The starting design is a 79-residue minibinder directed at SarZ, an HTH-type transcriptional regulator from Bacillaceae. All structures and binding outcomes here are computed, and none has been measured.

Target sequence: MEDQHLNYHSYLNLLRGALKVVEEDWQSAANDLGITQAEQHILWILFMEKKATMSKIAELGLWDLSTVMQIIKRLKSKQLVKTEKNENDLRVSYVTLTEKGAEIRKASSEKDHRFLQFIEHYGRSNQEFLEDFHSFLQTANSRFHGENFVRWVEKTSDFSKQ

Starting design: DPFFDLDPRVLPALLRALFGDDGSGRSFEDLFSAYFGDGASDDALDEAASAIFDALDESDDDDDDDAIDYILRRFRRRR

The two are predicted to dock like this:
């Protein structure tokens, strides 16, 4: 079978094209809110986790710890997050949303995303394919980022609709 | 904190991995685990990260070298 849909370079370029739409919409939402895309993503992680250590944020956001520390410092200077010590755990700091940070996160949830709209519309007639595609994405993400990351994504999916 | 009292070169190496672009490609977590082996529990990592962040947050410096210098002074103090 000579099928151009199985050409690996075409496959990678098509994936890149689809991801570019997703990234542009997240970036546009972040720009409207006066934050970076990474800052926006951390606000979402904190919304879902309620509080988290920086190591946990790095794990869930797929970032280096140094990147998370710098972003948290910027978010703290913007008064969107705060850090708190838990005296029972001695010297461990947790990050939480401030009221202002929670408002920015909520505003982020109200931004339009073209690729999500496409998936919703496409899914009305192609639900079985989208279920298989979701399963494929779980498999790929489990292989490259681990089962804990995938499990977290699935556990928090209902929150992201709200 | 006893795990920062070992080799005086360990903390500078960890900080360079955390903030530096020395081309090592190794994350702070990887070097932390390498230096402390099986003693590198998640709790120990969280404590180290928290202490480093507190010093970073105090420094007001955007320059990585100045922040590293501040953090090294903060953790070398013996009172």
């Amino acid at each position: 079978m000579e099928d151009q849909h199985l050409n690996y370079h075409s496959y990678l370029n098509l994936l890149r094209g689809a991801l570019k739409v997703v990234e542009e919409d997240w970036q546009s939402a972040a720009n409207d809110l006066g934050i970076t895309q990474a800052e926006q993503h951390i606000l979402w992680i904190l919304f879902m986790e309620k509080k988290a250590t920086m190591s946990k944020i790095a794990e869930l956001g797929l970032w280096d710890l140094s990147t998370v520390m710098q972003i948290i410092k910027r978010l703290k200077s913007k008064q969107l997050v705060k850090t708190e010590k838990n005296e029972n755990d001695l010297r461990v700091s947790y990050v939480t949303l401030t009221e202002k940070g929670a408002e920015i996160r909520k505003a982020s949830s109200e931004k339009d995303h073209r690729f999500l709209q496409f998936i919703e519309h496409y899914g009305r007639s192609n639900q079985e394919f989208l279920e298989d595609f979701h399963s494929f994405l779980q498999t790929a993400n489990s292989r490259f980022h681990g089962e804990n990351f995938v499990r977290w994504v699935e556990k928090t999916s209902d929150f992201s609709k709200q | 904190d006893p795990f920062f009292d070992l080799d005086p070169r360990v903390l500078p190496a960890l900080l360079r991995a955390l903030f530096g672009d020395d081309g090592s490609g190794r994350s702070f977590e990887d070097l932390f685990s390498a230096y402390f082996g099986d003693g590198a529990s998640d709790d120990a990592l969280d404590e180290a990260a928290s202490a480093i962040f507190d010093a970073l947050d105090e420094s007001d410096d955007d320059d990585d070298d100045d922040a590293i210098d501040y953090i090294l002074r903060r953790f070398r103090r013996r009172r």

The binder rests mostly on its third helix. There Phe53 lies against target Met54, Met69, Ile72 and Lys73, flanked by Ala49 on target Leu65 and by Ile52 and Leu56 on target Met69. Binder Asp46 and Ser50 hydrogen-bond to target Ser55 and the Ser93 backbone, while Asp54 and Asp57 form salt bridges with target Lys85 and Lys76. From the first and second helices, Leu18 and Phe28 reach target Leu65. This design is the initial parent sequence, and any candidate that improves on its parent replaces it.

## Candidate 1

What does Glu47Ile + Ser59Val do to the starting design?

The modelled interaction gets stronger, and both mutations are kept. In helix 3, Glu47 only grazes target Asp89, Arg91 and Val92, whereas isoleucine settles against Arg91. Loop residue Val59 gains a backbone hydrogen bond to target Lys73. Either change could outweigh the contacts that binder Leu18 loses.

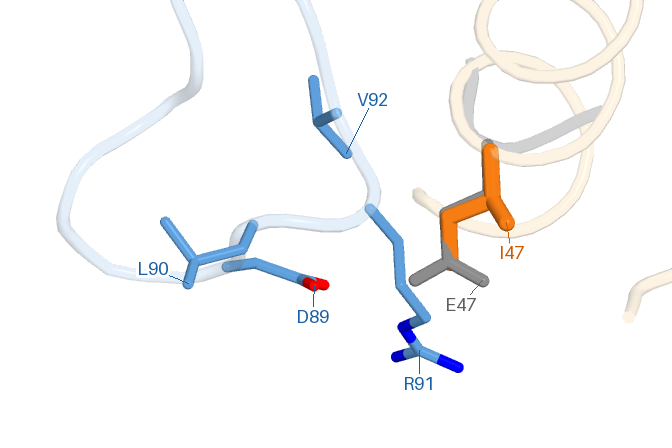
Glu47Ile beside target Asp89, Arg91 and Val92, with the old side chain gray, the new one orange and target residues blue. Each close-up shows one of several predicted models, with close polar atoms joined by dashes; some don't hold up in repeat predictions, and the text doesn't count them.

## Candidate 2

How does Asp46Gln + Phe53His fare?

It is predicted to bind far worse, with no reliable placement on the target. The parent's Asp46 hydrogen-bonds to target Thr53 and Ser55, and Phe53 covers a largely nonpolar patch. Glutamine may be too long for the first site, or histidine too polar for the second. Both are dropped.

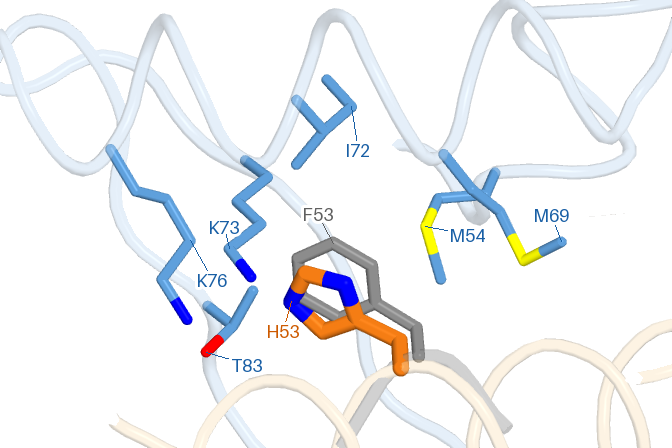
Phe53His with target Met54, Met69, Ile72 and Lys73.

## Candidate 3

What follows from Ala17Ile + Leu18Val in helix 1?

Computed binding goes up, making this the parent sequence. Ile17 brushes target Ser66, where alanine had no lasting contact. Position 18 trades packing on Ser66 for a backbone hydrogen bond to target Gln70. Binder Leu45 and Ala49 also meet target Leu65, so the gain may reflect a reseating of the helices.

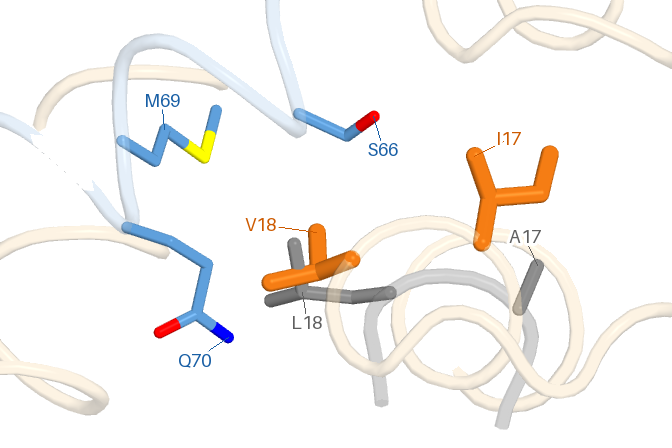
Leu18Val and Ala17Ile near target Ser66, Met69 and Gln70.

## Candidate 4

Which way does Asp46Thr + Val59Tyr move the prediction?

The pair is predicted to diminish binding and is set aside. Thr46 preserves aspartate's packing on target Thr53 and Val92 and its hydrogen bond to Ser55, though not its charge. Tyr59 loses the backbone hydrogen bond to target Lys73. That is the more visible cost, but neither mutation is tested alone.

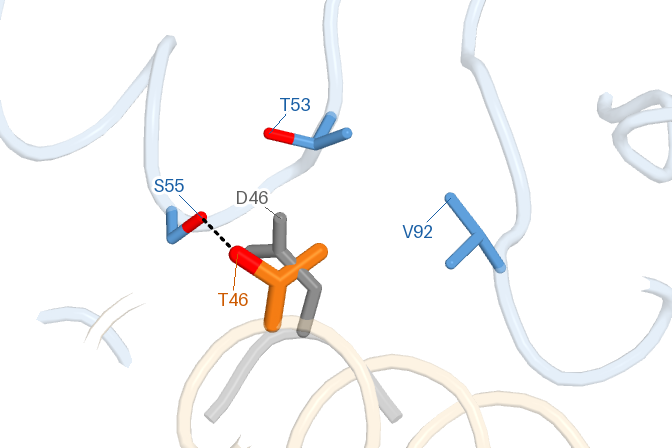
Asp46Thr with target Thr53, Ser55 and Val92.

## Candidate 5

What happens with Phe28Met + Phe53Leu?

The modelled interaction gets much weaker, so the parent stands. In helix 2, Met28 holds target Leu65 but lets go of Met69. Leu53 reaches target Lys76 but gives up Met69 and Ile72. Both replacements are hydrophobic, which suggests that the breadth of an aromatic ring matters at one or both positions.

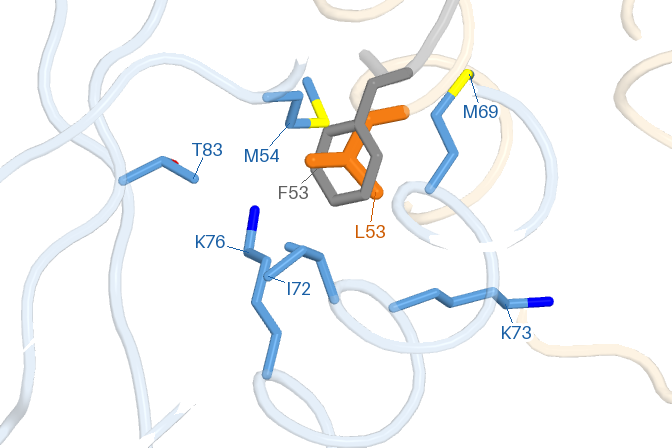
Phe53Leu among target Met54, Met69, Ile72 and Lys76.

## Candidate 6

What is the effect of Ala49Tyr + Leu56Arg in helix 3?

Computed binding drops sharply, no convincing complex forms, and the candidate is discarded. Ala49 sits against target Leu65, where tyrosine may not fit. Leu56 lies on target Met69 and Lys73, so arginine would bring a positive charge beside a lysine. Crowding and repulsion are both plausible causes.

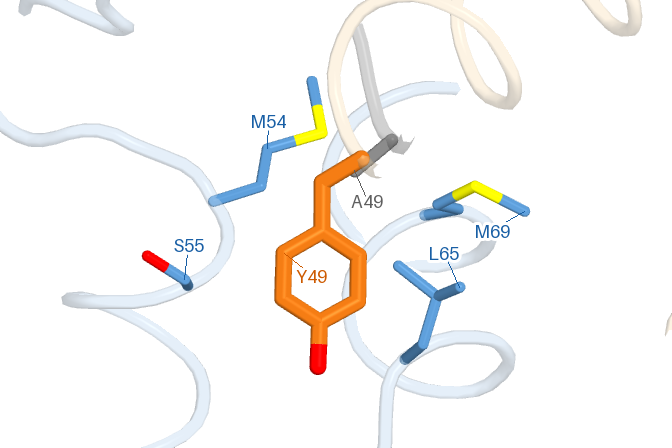
Ala49Tyr near target Met54, Leu65 and Met69.

## Candidate 7

How does Ile17Gln + Asp54Asn compare with the parent?

It is predicted to bind worse and is not retained. Position 17 skims target Ser66 with either side chain. Asn54 resembles aspartate in shape but is neutral, so the salt bridge to target Lys85 gives way to a faint touch on Ser93. The missing charge is the likelier explanation.

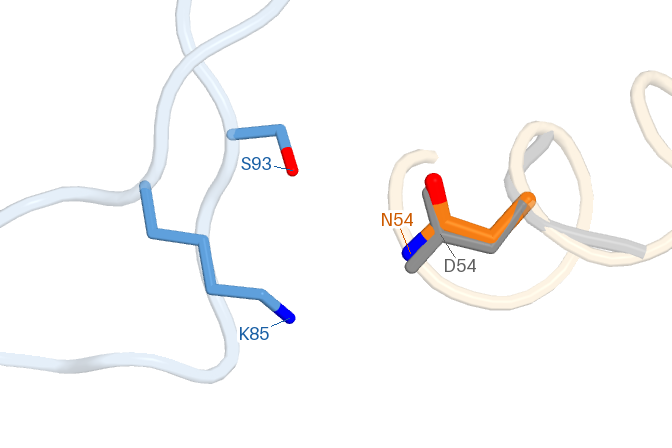
Asp54Asn with target Lys85 and Ser93.

## Candidate 8

What comes of Tyr35Gln + Leu56Tyr?

This pair is predicted to boost binding, and it becomes the parent sequence. Position 35, in helix 2, has no persistent target contact before or after. Tyr56 moves from target Met69 to Gln70, a reasonable neighbor for a polar ring, while keeping its packing and backbone hydrogen bond with Lys73. Binder Val18 now covers target Met69, and Phe53 extends to Lys76. An indirect contribution from Gln35 remains possible.

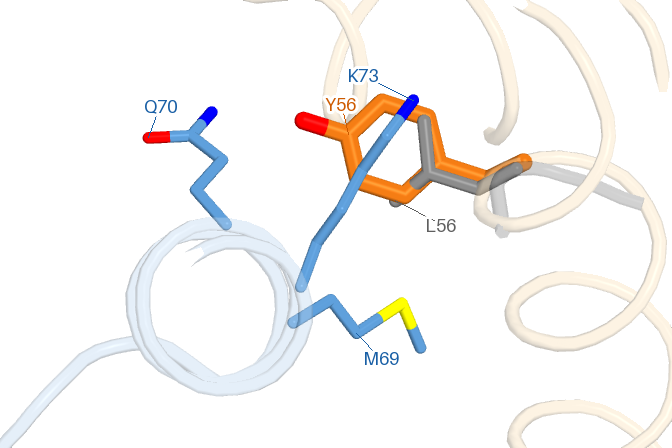
Leu56Tyr beside target Met69, Gln70 and Lys73.

## Candidate 9

How does the design respond to Phe19Ala + Asp43His?

Computed binding goes down steeply, and both mutations are rejected. The contacts do not explain this. Position 19 stays at the fringe of target Gln70, His43 in helix 3 gains a hydrogen bond to target Asp89, and binder Asp61 pairs with target Lys73. Perhaps Phe19 supports the binder's own fold from helix 1.

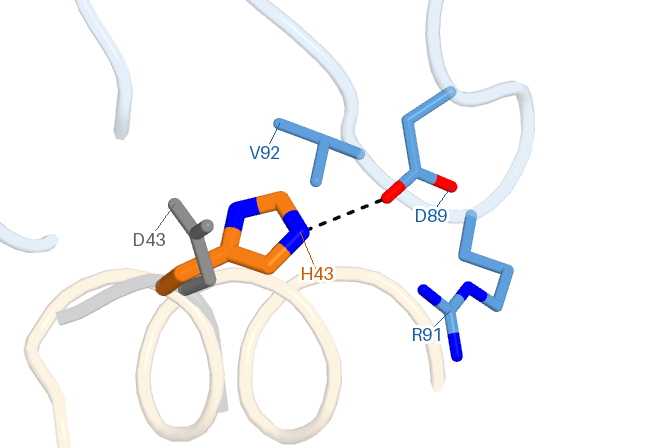
Asp43His near target Asp89, Arg91 and Val92.

## Candidate 10

Where does Ile47Arg + Tyr56Leu leave the design?

Predicted binding is about the same, and the parent stays. Arg47 still lies along target Arg91 and adds a salt bridge to Asp89, but repulsion from Arg91 may offset that gain. Leu56 touches target Met69, Gln70 and Lys73 and keeps the backbone hydrogen bond. Both mutations could be neutral, or their effects could cancel.

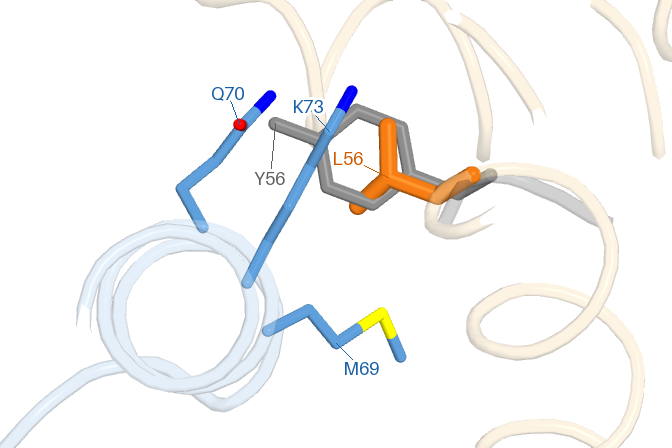
Tyr56Leu with target Met69, Gln70 and Lys73.

## Candidate 11

What does Ser27Pro + Ala49Ile bring?

The modelled interaction becomes far weaker, so neither is carried forward. Pro27 loses serine's light contact with target Asp64 and may constrain its loop. Ile49 presses on target Met54, Leu65 and Met69, which alanine only skims, while binder Asp57 stops packing on target Lys76. As with tyrosine here, extra bulk may push helix 3 out of place.

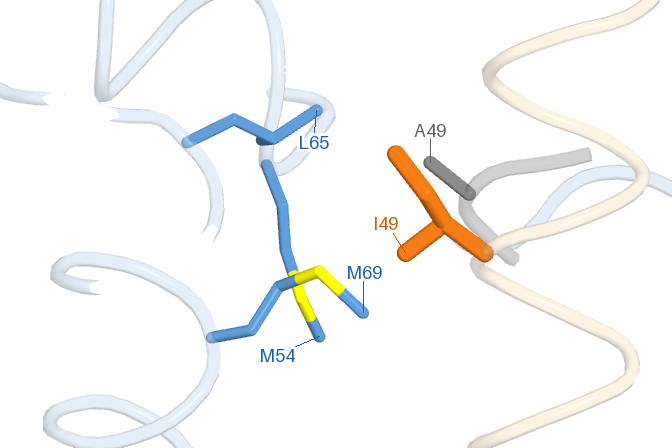
Ala49Ile against target Met54, Leu65 and Met69.

## Candidate 12

What is the result of Phe28Ile + Phe53Val?

The candidate is predicted to bind much worse and is abandoned. Ile28 keeps target Met69 but loses Leu65. Val53 reaches target Met54 and Met69 but falls short of Ile72, Lys73 and Lys76. Binder Tyr56 and Asp57 lose contacts too, suggesting that this end of helix 3 loosens.

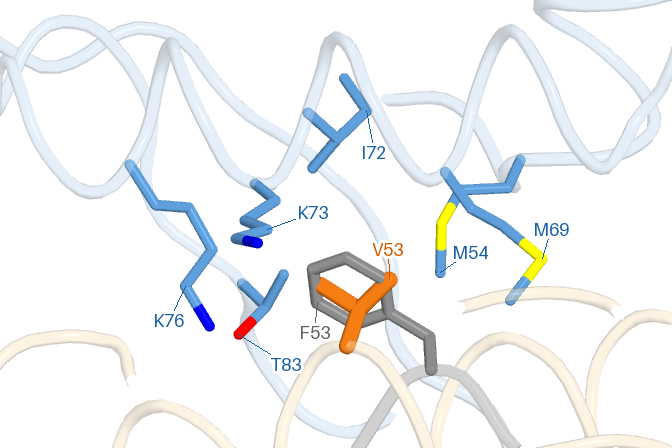
Phe53Val with target Met54, Met69, Ile72, Lys73 and Lys76.

## Candidate 13

How does Phe28Leu + Ile47Thr turn out?

It is predicted to diminish binding greatly, leaving the parent in place. Leu28 meets target Leu65 and Ser66 but misses Met69, while Thr47 still rests on target Arg91. Like methionine and isoleucine, leucine fails to span Leu65 and Met69 together. That points toward position 28, although threonine's smaller nonpolar surface may contribute.

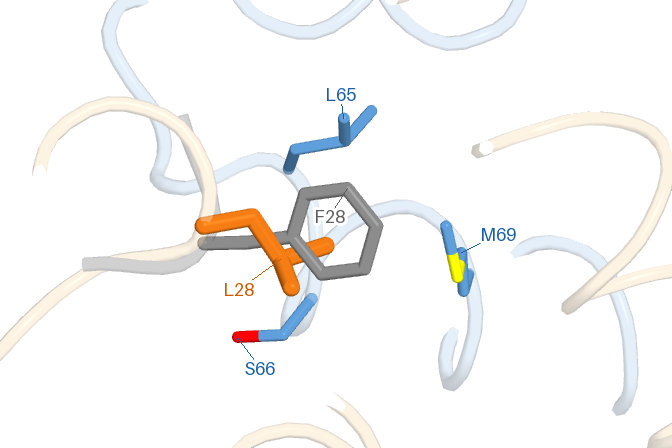
Phe28Leu near target Leu65, Ser66 and Met69.

## Candidate 14

What do Leu45Phe + Phe53Leu do within helix 3?

Computed binding goes down, and the pair is dropped. Phe45 adds target Met54 and Met69 to leucine's contacts with Ser55 and Leu65. Leu53, however, loses target Met69, Ile72 and Lys76, and binder Tyr56 loses its hydrogen bond to target Lys73. A ring two turns away apparently cannot replace the one at 53.

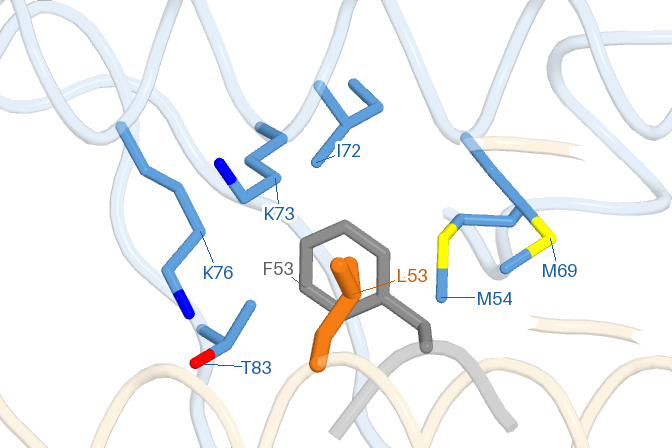
Phe53Leu beside target Met54, Met69, Ile72 and Lys73.

## Candidate 15

What effect does Ile17Leu + Ser27Ala have?

The modelled interaction gets much weaker, and the parent is unchanged. Only marginal contacts disappear, those of position 17 with target Gln70 and position 27 with target Asp64, too little to account for the decline. Both replacements of Ser27 accompany large losses, so its hydroxyl may help organize the loop before helix 2.

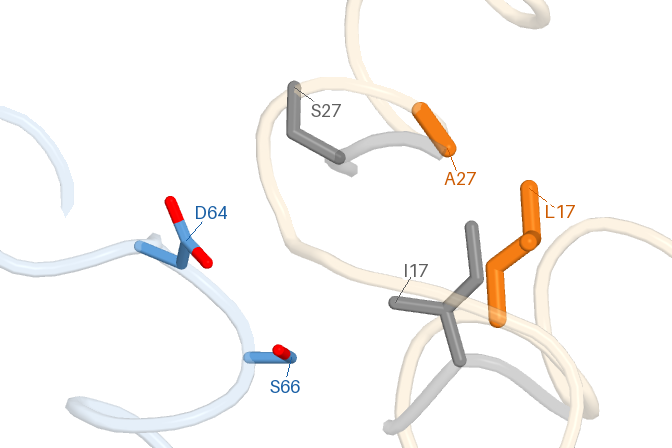
Ile17Leu and Ser27Ala near target Asp64 and Ser66.

## Candidate 16

What does the prediction make of Asp46Asn + Phe53Ile?

This design is expected to bind worse and is not adopted. Asn46 stays against target Thr53 and Ser55 but loses the hydrogen bond and the contact with Val92. Ile53, like valine, covers only target Met54 and Met69, and binder Tyr56 again loses its hydrogen bond to target Lys73. Both sites probably share the cost.

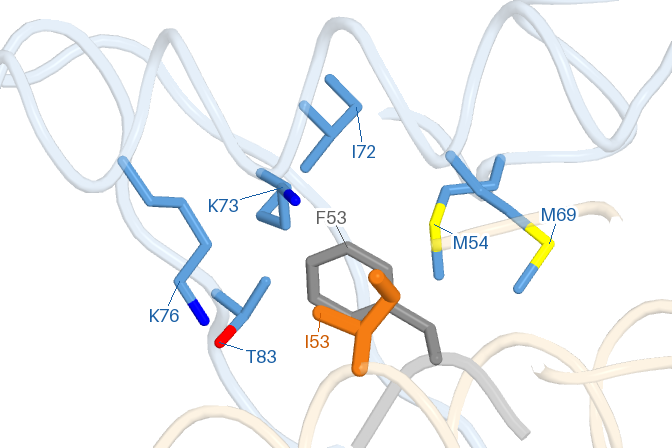
Phe53Ile among target Met54, Met69, Ile72, Lys73 and Lys76.

## The resulting design

The best overall is candidate 8, carrying Ala17Ile + Leu18Val + Tyr35Gln + Glu47Ile + Leu56Tyr + Ser59Val. It is predicted to bind far better than the starting design, with a confidently modelled interface.

Final design: DPFFDLDPRVLPALLRIVFGDDGSGRSFEDLFSAQFGDGASDDALDIAASAIFDAYDEVDDDDDDDAIDYILRRFRRRR

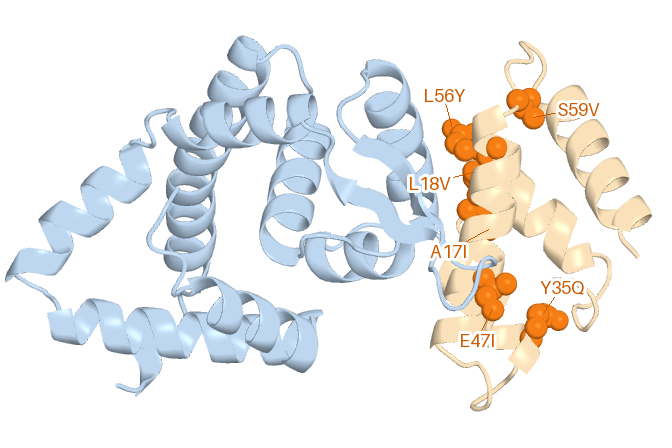
The final complex, with the target pale blue, the binder pale orange and side chains that differ from the start as orange spheres.

## What the target asks of a binder

Since mutations come in pairs, preferences at single positions are inferences. The predictions favor two phenylalanines on the binder: Phe53 across target Met54, Met69, Ile72, Lys73 and Lys76, and Phe28 across target Leu65 and Met69. Position 49, which faces the same surface, seems best kept small.

Around this core, they favor aspartates at binder positions 54 and 57 for target Lys85 and Lys76, and at 46 for the hydrogen bond to target Ser55. Binder Ser50, Val18 and Val59 supply further hydrogen bonds to target Ser93, Gln70 and Lys73, respectively. Tyrosine or leucine suits binder position 56, against target Lys73, and isoleucine or possibly arginine suits 47, along target Arg91.

The changes to avoid, on these predictions, are shrinking either central phenylalanine, enlarging Ala49, neutralizing Asp46 or Asp54, and placing arginine at 56. Binder Ile17, Phe19 and Ser27 also deserve caution, because candidates that alter them have weaker computed binding even though these residues hardly meet the target.